Target, a DUF2249 domain-containing protein from a Lysobacter species (possibly a single domain of that protein): MQENAMACGSRPDAPLDLRGLPAPVPMERALAAVERLGAGVDLELLTPQMPYPLIQLLGERGFAVAAERCADGTARLRVRRPAGR

Starting antibody Fv: VH: QVHLVQSGSELKKPGASVKVSCKASGYNVRSLVIKWVRQAPGQGLEWMGWIDMDSGETAYAQGFTGRFVFSLDTSVDTAFLEISSLKTEDTGIYYCATPEFEEVGGIIRFLPHLSVWGRGTLVTVSS VL: QSVLTQPPSASGTPGQSVNISCSGSSSNIGAYAVYWYQQLPGTAPKLLIYRNDERPSGVPDRFSGSKSDTSASLAISGLRSEDEADYYCATSDRKTNMMLFGGGTKLTVL

Predicted complex (target, then binder):
């Protein structure tokens, strides 16, 4: 219910902005930042396009990943390292 | 749901080439990442790499960066694996596989429990 | 390249329990979610366990997964003859950014 059509471009809390960067830089920087996340911590990423390979890799690694397409063709990802068992 | 249909068995001589196809059908097939897996006779599974059906971006695992090429034909939602300069050790079953993504309310999520595999393509290379 | 080590074989009788181990390192099992695949003779692999211990719909609860440190285990209770198959663990590897399979374990049900 907390969907906001403006979220992709209006009021992010300091996301990691990877837009405008050529491959493979967005993937490399995203992976480095995600690997530093503490348990239960969120990271937001802005990517040049919907990054299905990154989403798959992070999901396979066990991170919670949700992604939203932005009107300009970029994407916003929310990545969370799950808390321990 | 997504289904992956692979081309039929191939019998080749060393030095030839082969092109294995993996046709995707179902909902949102352009949002797939197609992974390729090799299994030599009596051996285990090996991840070869993947291709993004949306962008055409590829990645190859170590050991598969030379004679192995992934490609797409998006007009027929088909991924391909091409192996050139075939060797007898290329004999094996080649699988394509993909996870699914769910889109609800504009939000895309990875669904690891919905892993889909093709039935495999046997490639036999013998002199 | 990094390696996930499984025993090459395992066996049990109907009704028994067996465990299949998978040993890795801090760069794979120690860091990331573990998956298990079942491969029946002549068929494609089928996902049995994901995210260490979760089952897809349709997988019976006598299959369970766990991990500790750099090792993972698949437990099969109440063995049945149809469980005779090859079993593979898999996980991502930080060094290669690729998935790895274990060498596989052939389970025989006597």
């Amino acid at each position: 219910m907390q969907e906001n059509a403006m979220a992709c471009g209006s009021r992010p809390d300091a996301p990691l902005d990877l837009r405008g960067l050529p491959a493979p830089v967005p993937m490399e920087r995203a992976l480095a930042a995600v690997e530093r996340l503490g348990a239960g911590v969120d990271l937001e990423l802005l990517t040049p396009q919907m990054p299905y390979p990154l989403i798959q890799l992070l999901g396979e690694r066990g991170f919670a990943v949700a992604a939203e397409r932005c009107a300009d063709g970029t994407a916003r990802l929310r990545v969370r390292r799950p808390a321990g068992r | 749901q997504v289904h992956l249909v692979q081309s039929g068995s191939e019998l080749k001589k060393p030095g030839a080439s082969v092109k294995v196809s993996c046709k995707a059908s179902g909902y949102n097939v352009r949002s797939l990442v197609i992974k390729w897996v090799r299994q030599a006779p009596g051996q285990g599974l090996e991840w070869m790499g993947w291709i993004d059906m949306d962008s055409g971006e590829t990645a190859y695992a170590q050991g598969f960066t030379g004679r192995f090429v992934f490609s797409l034909d998006t007009s027929v939602d088909t991924a391909f694996l091409e192996i050139s300069s075939l060797k007898t050790e290329d004999t094996g079953i080649y699988y394509c596989a993909t996870p699914e993504f769910e889109e609800v309310g504009g939000i895309i999520r990875f669904l690891p429990h919905l892993s889909v595999w093709g039935r495999g393509t046997l490639v036999t290379v013998s002199s | 390249q990094s390696v996930l080590t499984q025993p090459p074989s395992a066996s049990g009788t109907p009704g028994q329990s067996v465990n299949i181990s998978c040993s890795g390192s801090s760069s794979n099992i120690g860091a990331y979610a573990v998956y298990w695949y079942q491969q029946l003779p002549g068929t494609a692999p089928k996902l049995l366990i994901y995210r260490n211990d979760e089952r897809p719909s349709g997988v019976p609860d006598r299959f369970s997964g766990s991990k500790s440190d750099t090792s993972a285990s698949l437990a099969i209770s109440g063995l049945r003859s149809e469980d005779e198959a090859d079993y593979y663990c898999a996980t991502s590897d930080r060094k290669t950014n690729m998935m790895l399979f274990g060498g596989g374990t052939k389970l025989t049900v006597l």

The site spans a helical stretch from Y52 to R61 and a strand from A66 to R69, flanked by E35 and R85. The heavy chain covers Y52, P53, Q56 and the strand, the light chain meets E35, R61 and R85, and both reach E60. Antibody residues are labelled heavy or light and numbered sequentially along each chain; unlabelled residues are the target's.

All structures and binding changes reported here are computational predictions, not observations. Each mutant is compared with the working design, initially the starting Fv, and replaces it only if predicted to bind better.

Checked in silico, heavy K35->Q looks like a large downgrade. The CDR-H1 lysine packs against Q56 and forms a salt bridge with E60, whereas the mutant cannot be placed reliably on the target. Glutamine is shorter and uncharged, so losing the ion pair is a plausible cause.

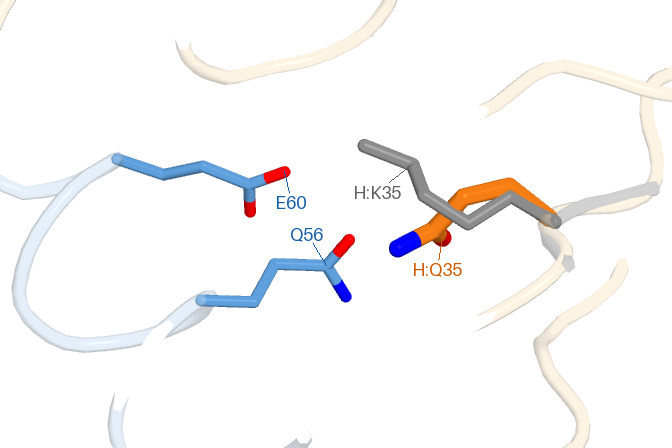
Heavy K35->Q laid onto the earlier pose near Q56 and E60, with the old side chain gray, the new one orange and target residues blue. Throughout, dashed lines are the polar contacts of just the one model drawn; the description keeps to bonds found in a majority of the models.

For heavy K35->E + heavy F110->L + light R51->Q, predicted affinity falls sharply. No dependable pose emerges. The changes put an acid where lysine paired with E60, remove the CDR-H3 ring lying on Q56, G59 and E60, and replace a CDR-L2 arginine that only grazes F63. Repulsion from E60 is plausible, but the individual effects are not separated.

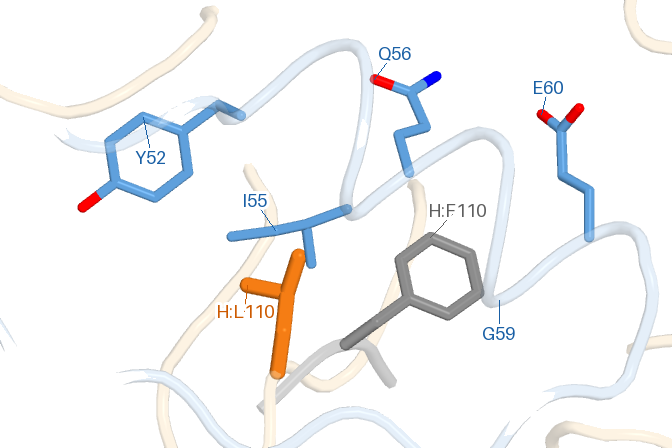
Heavy F110->L with Y52, I55, Q56, G59 and E60.

The heavy F110->Y mutant should bind about as well as the working design. Tyrosine preserves the packing on Q56, G59 and E60 and adds a hydrogen bond to E60. The new bond may only repay the cost of taking the hydroxyl out of water, and the change is not kept.

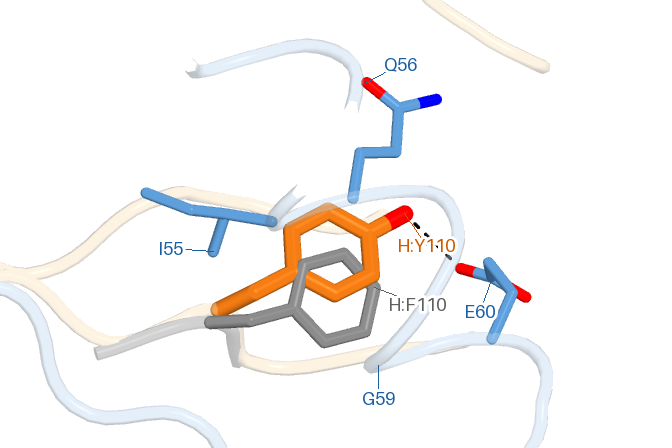
Heavy F110->Y with I55, Q56, G59 and E60.

The model suggests that light N97->E hinders recognition of the target. The CDR-L3 asparagine hydrogen-bonds to R61, but glutamate finds no lasting partner despite its complementary charge. The Fv shifts, bringing light R51 to F63 and A64 while heavy S31 and heavy V33 lose packing on Y52. In this background, the longer acid seems a poor fit beside R61.

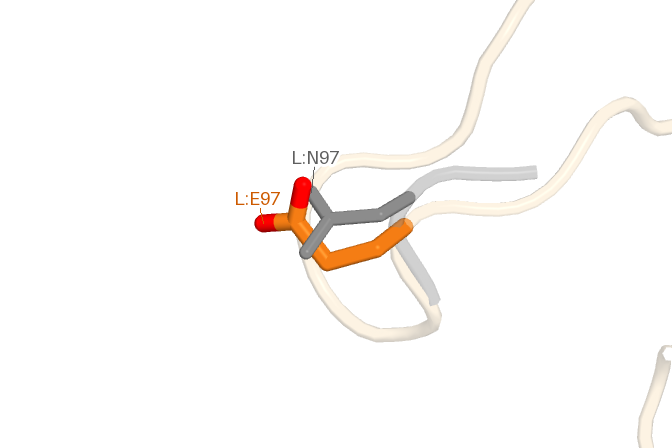
Light N97->E, with the old binder laid onto the new pose and no target residue near enough to draw.

When heavy W50->Y is assessed, predicted binding is much weaker. The CDR-H2 tryptophan packs on P53, and the mutant has no well-defined binding mode. Proline stacks favorably on aromatic faces, and the smaller, more polar ring may cover it less well.

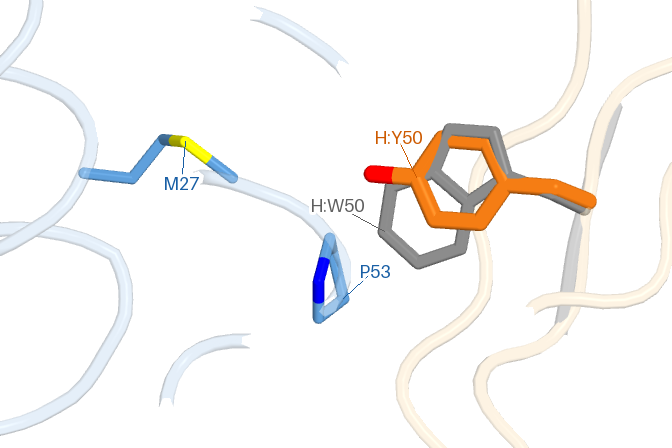
Heavy W50->Y laid onto the earlier pose near M27 and P53.

The heavy W50->F mutant is predicted to be a worse binder than the working design. Phenylalanine fails to hold the contact with P53 or make another. Together with the tyrosine result, this suggests that the breadth of the indole matters beyond aromaticity alone.

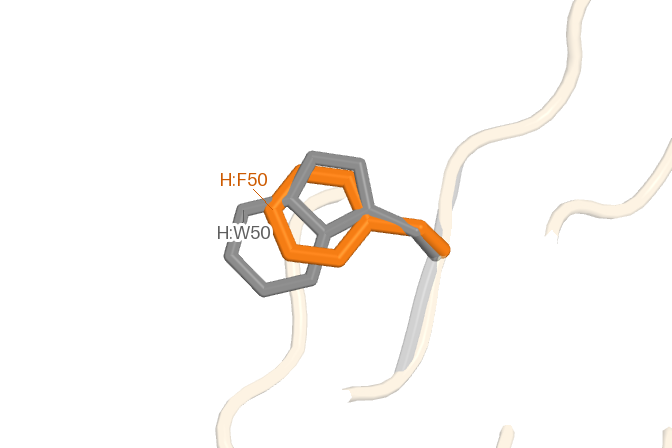
Heavy W50->F, with the old binder laid onto the new pose and no target residue within drawing range.

In silico, light Y32->I looks like a major downgrade. The CDR-L1 tyrosine packs against and hydrogen-bonds to both E35 and R61; isoleucine, shorter and without a hydroxyl, holds neither. The pose moves, with heavy Y27 meeting Y52 in place of heavy S31 and heavy V33. The lost tyrosine contacts probably contribute, although the rearrangement may matter too.

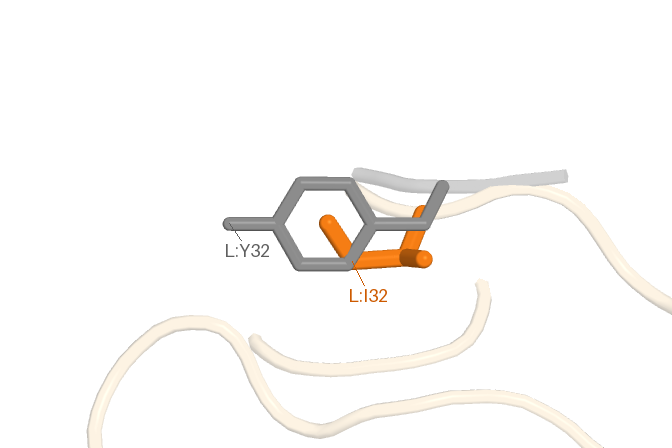
Light Y32->I, with the old binder laid onto the new pose and no target residue close enough to show.

With light D93->R, computed affinity is roughly retained. The CDR-L3 aspartate bonds to R61 through its backbone, while arginine has no persistent contact. In the shifted pose, heavy S31 and heavy V33 lose packing on Y52, but heavy Y27 reaches it, the heavy S31 backbone bonds to Q56, and light R51 meets A64. These gains may offset the losses.

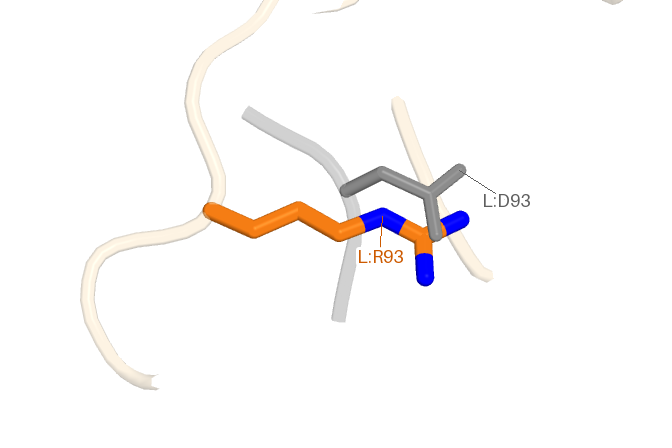
Light D93->R, with the old binder laid onto the new pose and no target residue near enough to draw.

The heavy F110->R + light Y32->D + light S92->G mutant should bind far less tightly. Its position on the target is unresolved. It gives up the ring on Q56, G59 and E60, the tyrosine spanning E35 and R61, and a CDR-L3 serine that bonds to and packs on R61. Any of these losses could contribute.

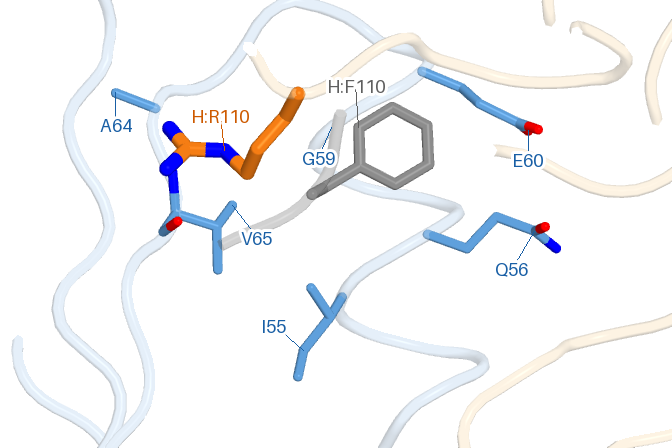
Heavy F110->R laid onto the earlier pose near I55, Q56, G59, E60, A64 and V65.

The model suggests that heavy G106->N + light Y32->L + light N97->Q has little effect on recognition. In CDR-H3, a glycine that skims the strand becomes an asparagine that packs on R69 and pairs with its backbone. Light L32 loses the tyrosine's hold on E35 and R61, light Q97 trades the R61 bond for a glancing contact with E60, and the pose shifts. The strand contact may compensate; in this combination, at least, light Y32 is replaceable.

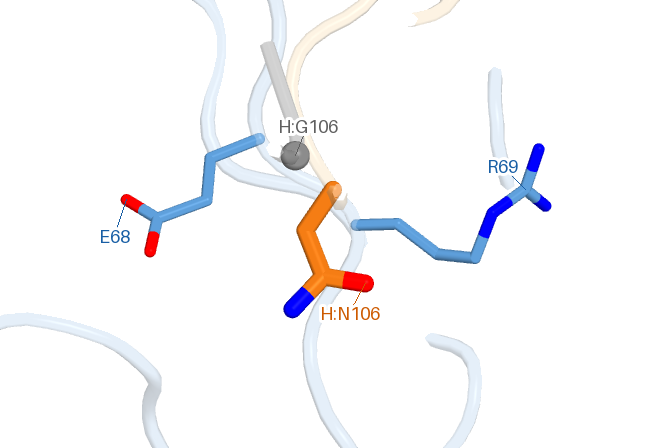
Heavy G106->N with E68 and R69.

Assessed against the target, heavy V33->H is expected to bind less strongly. The compact CDR-H1 valine sits against Y52, P53 and Q56, while histidine keeps no stable contact. The Fv moves, and heavy W50 and heavy D52 come off P53. The larger, polar ring probably fits this space poorly, and new light R51 contacts with F63 and A64 evidently do not compensate.

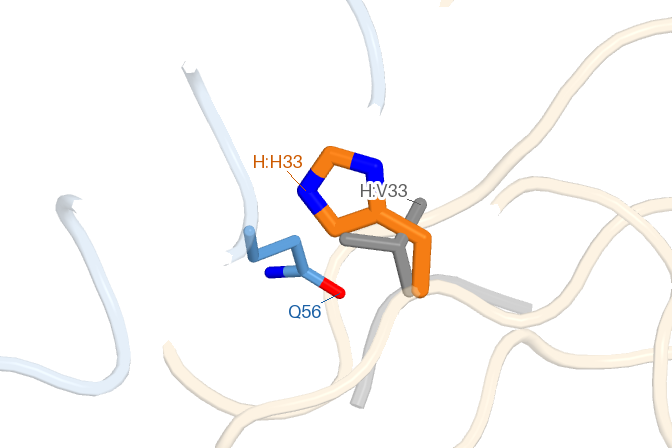
Heavy V33->H near Q56, with the old binder laid onto the new pose.

The heavy D54->N + heavy I107->D + light Y35->F mutant is a poorer binder in the model. Heavy N54 still packs on Y52. Heavy D107 exchanges packing on A66 and E68 for a salt bridge with R78, which leaves it near the like-charged E68. Light F35 still touches E60 but lacks the hydroxyl that bonded to its backbone, and heavy F110 loses its E60 contact. Either repulsion or the looser hold on E60 could be responsible.

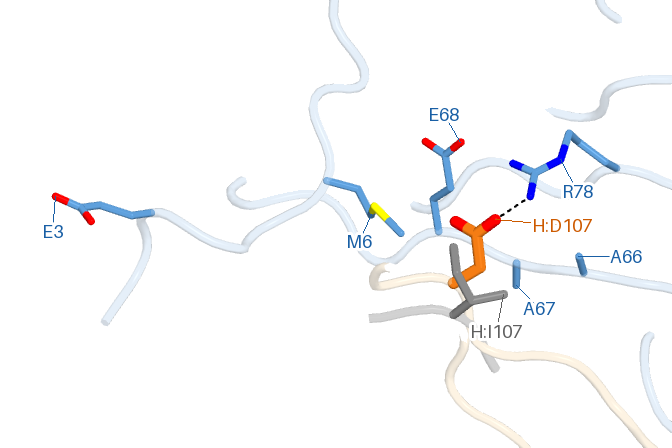
Heavy I107->D with A66, A67, E68 and R78.

Checked computationally, heavy S31->H + heavy D52->R + heavy G106->A looks like a wash. Heavy H31 keeps the packing on Y52 without the serine's hydrogen bond, and heavy R52 still packs on P53. Heavy A106, like asparagine before it, gains packing and a backbone bond with R69. The pose shifts, adding a bond from heavy E103 to Y52 but separating heavy W50 from P53, so gains and losses may cancel.

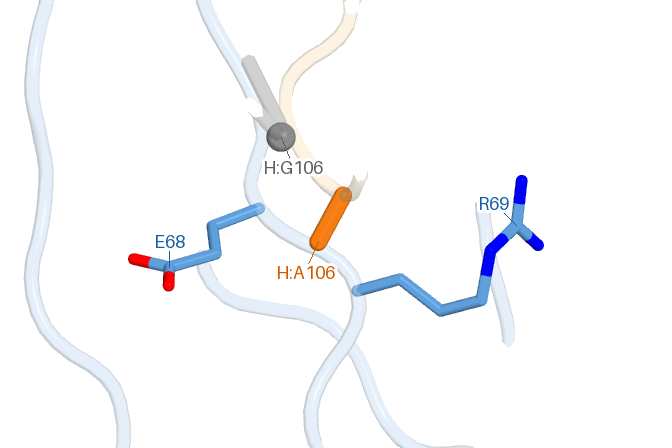
Heavy G106->A with E68 and R69.

For heavy F110->Y + light N97->E + light M99->W, predicted affinity is essentially unchanged. Heavy Y110 again bonds to E60, while light E97 loses R61 and light W99 loses the methionine's packing on E60. The shifted pose brings light Y32 against R85. The penalty predicted for light N97->E alone is absent, and the contacts do not reveal which companion change offsets it.

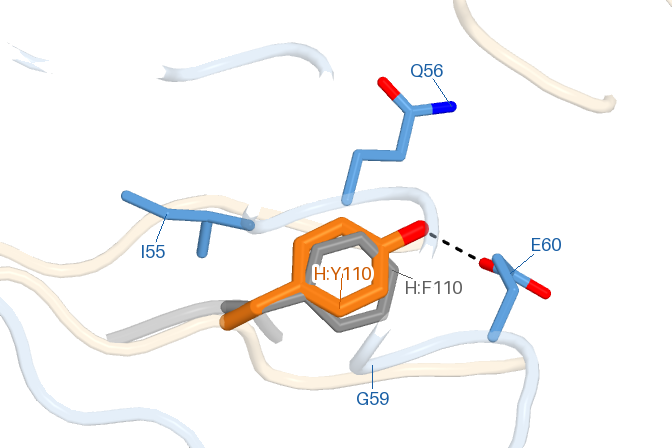
Heavy F110->Y with I55, Q56, G59 and E60.

The heavy I108->V mutant should bind more tightly, and it becomes the working design. Like isoleucine, this CDR-H3 valine packs on M50 and Y52 and pairs with the A67 backbone. The unchanged contacts do not explain the gain. Possibly, removing a carbon eases the fit while preserving the beta-branching that suits strand pairing.

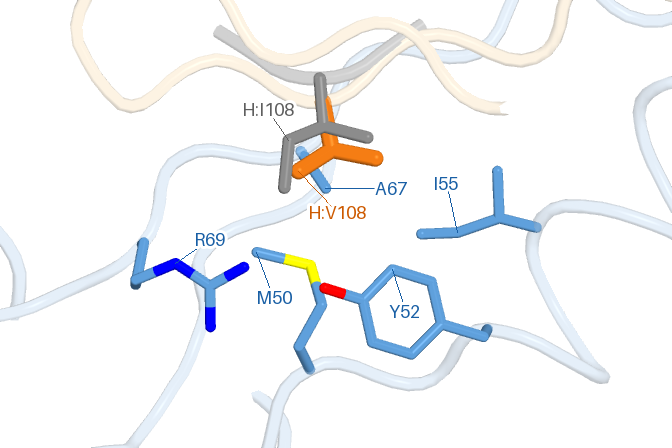
Heavy I108->V with M50, Y52, I55, A67 and R69.

The model suggests that heavy R30->K + heavy L114->R + light A33->S greatly enhances recognition, and all three changes join the working design. Neither heavy position holds the target before or after, and light S33, in CDR-L1, keeps the alanine's backbone bond to R61. The gains lie elsewhere: heavy K35 hydrogen-bonds to Q56, heavy E57 packs on A23, and heavy I107 regains packing on A66. An indirect effect on loop positioning is plausible, but no single change can be credited.

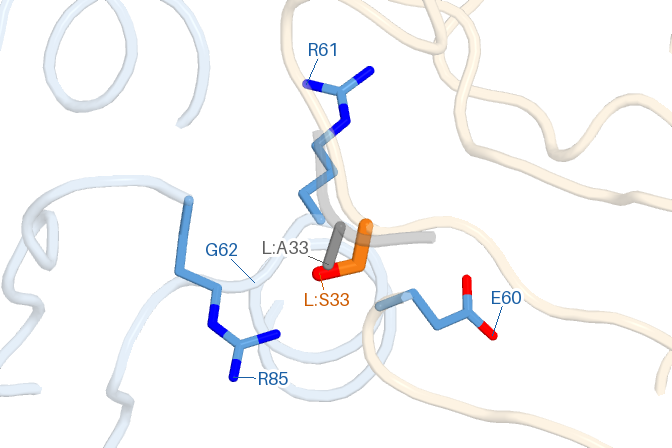
Light A33->S with E60, R61, G62 and R85.

When heavy W50->M + heavy R109->L + light R94->D is assessed, computed binding is weaker. In the working design heavy W50 covers M27 as well as P53, and methionine retains only P53. Heavy L109 preserves packing on A66, while light D94 turns a salt bridge with E35 into a meeting of like charges. Heavy E57, heavy P99 and heavy I107 also lose packing. Reduced coverage and repulsion are both plausible causes.

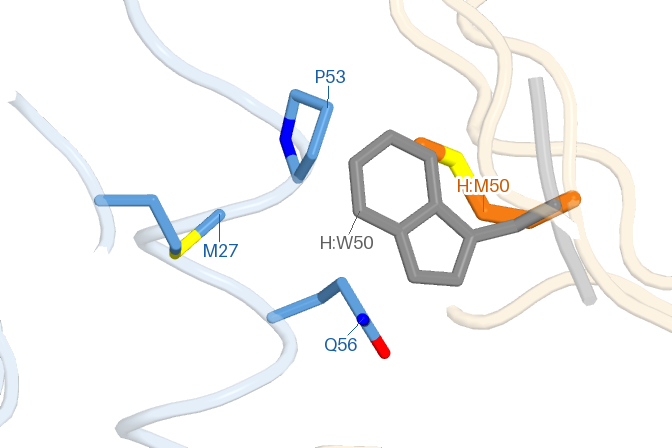
Heavy W50->M with M27, P53 and Q56.

The light A31->R mutant is predicted to be about as good a binder as the working design. The CDR-L1 alanine only brushes R61, whereas arginine forms a salt bridge with E35 and a backbone bond to R85. It also approaches the positive R81, while heavy E57 leaves A23 and light R51 loses its bond to R85. These effects appear to balance, and the change is not kept.

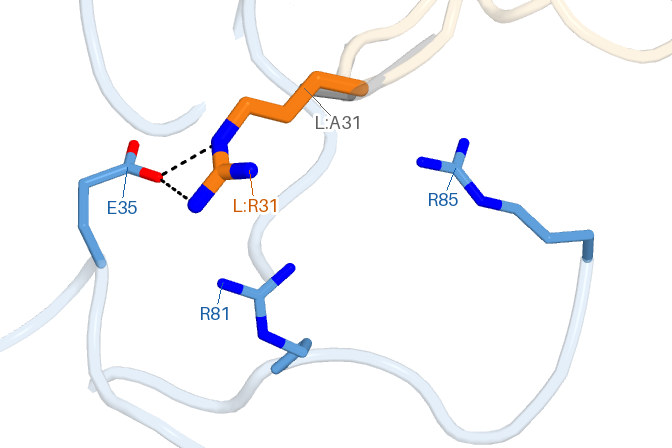
Light A31->R with E35, R81 and R85.

The best design carries heavy R30->K + heavy I108->V + heavy L114->R + light A33->S. It has a confidently modelled interface and is predicted to bind far better than the starting Fv.

Final sequence: VH: QVHLVQSGSELKKPGASVKVSCKASGYNVKSLVIKWVRQAPGQGLEWMGWIDMDSGETAYAQGFTGRFVFSLDTSVDTAFLEISSLKTEDTGIYYCATPEFEEVGGIVRFLPHRSVWGRGTLVTVSS VL: QSVLTQPPSASGTPGQSVNISCSGSSSNIGAYSVYWYQQLPGTAPKLLIYRNDERPSGVPDRFSGSKSDTSASLAISGLRSEDEADYYCATSDRKTNMMLFGGGTKLTVL

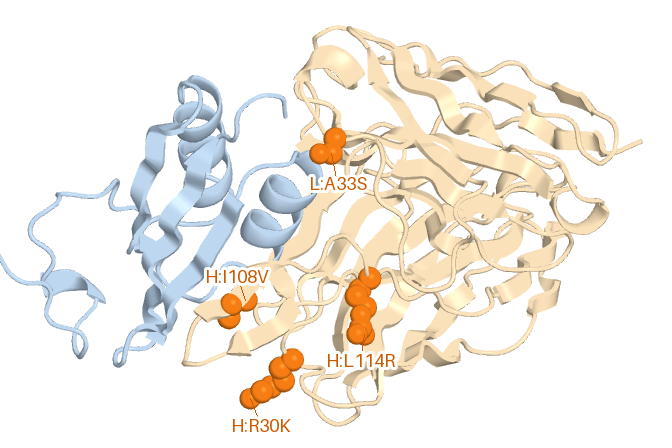
The final complex, with the target pale blue, the binder pale orange and side chains that differ from the start as orange spheres.

On the helical face, the predictions favor lysine at heavy 35 for Q56 and E60, tryptophan at heavy 50 over M27 and P53, and a compact valine at heavy 33 beside Y52 and P53. Phenylalanine and tyrosine serve about equally at heavy 110. Along the strand, they favor backbone pairing with A67 and R69, and valine over isoleucine at heavy 108. The light chain is best left with tyrosines at light 32 and light 35, small polar residues at light 92 and light 97 around R61, and arginine at light 94 opposite E35. Heavy K30, heavy R114 and light S33 are supported only as a set.

The predictions disfavor removing the positive charge at heavy 35, shrinking heavy 50, placing histidine at heavy 33 or, as lone changes, placing isoleucine at light 32 or glutamate at light 97. Acids facing E35, E60 or E68 also appear unfavorable, though that evidence comes only from combined changes. An added hydrogen bond or salt bridge does not by itself ensure better predicted binding, particularly when a like charge lies nearby.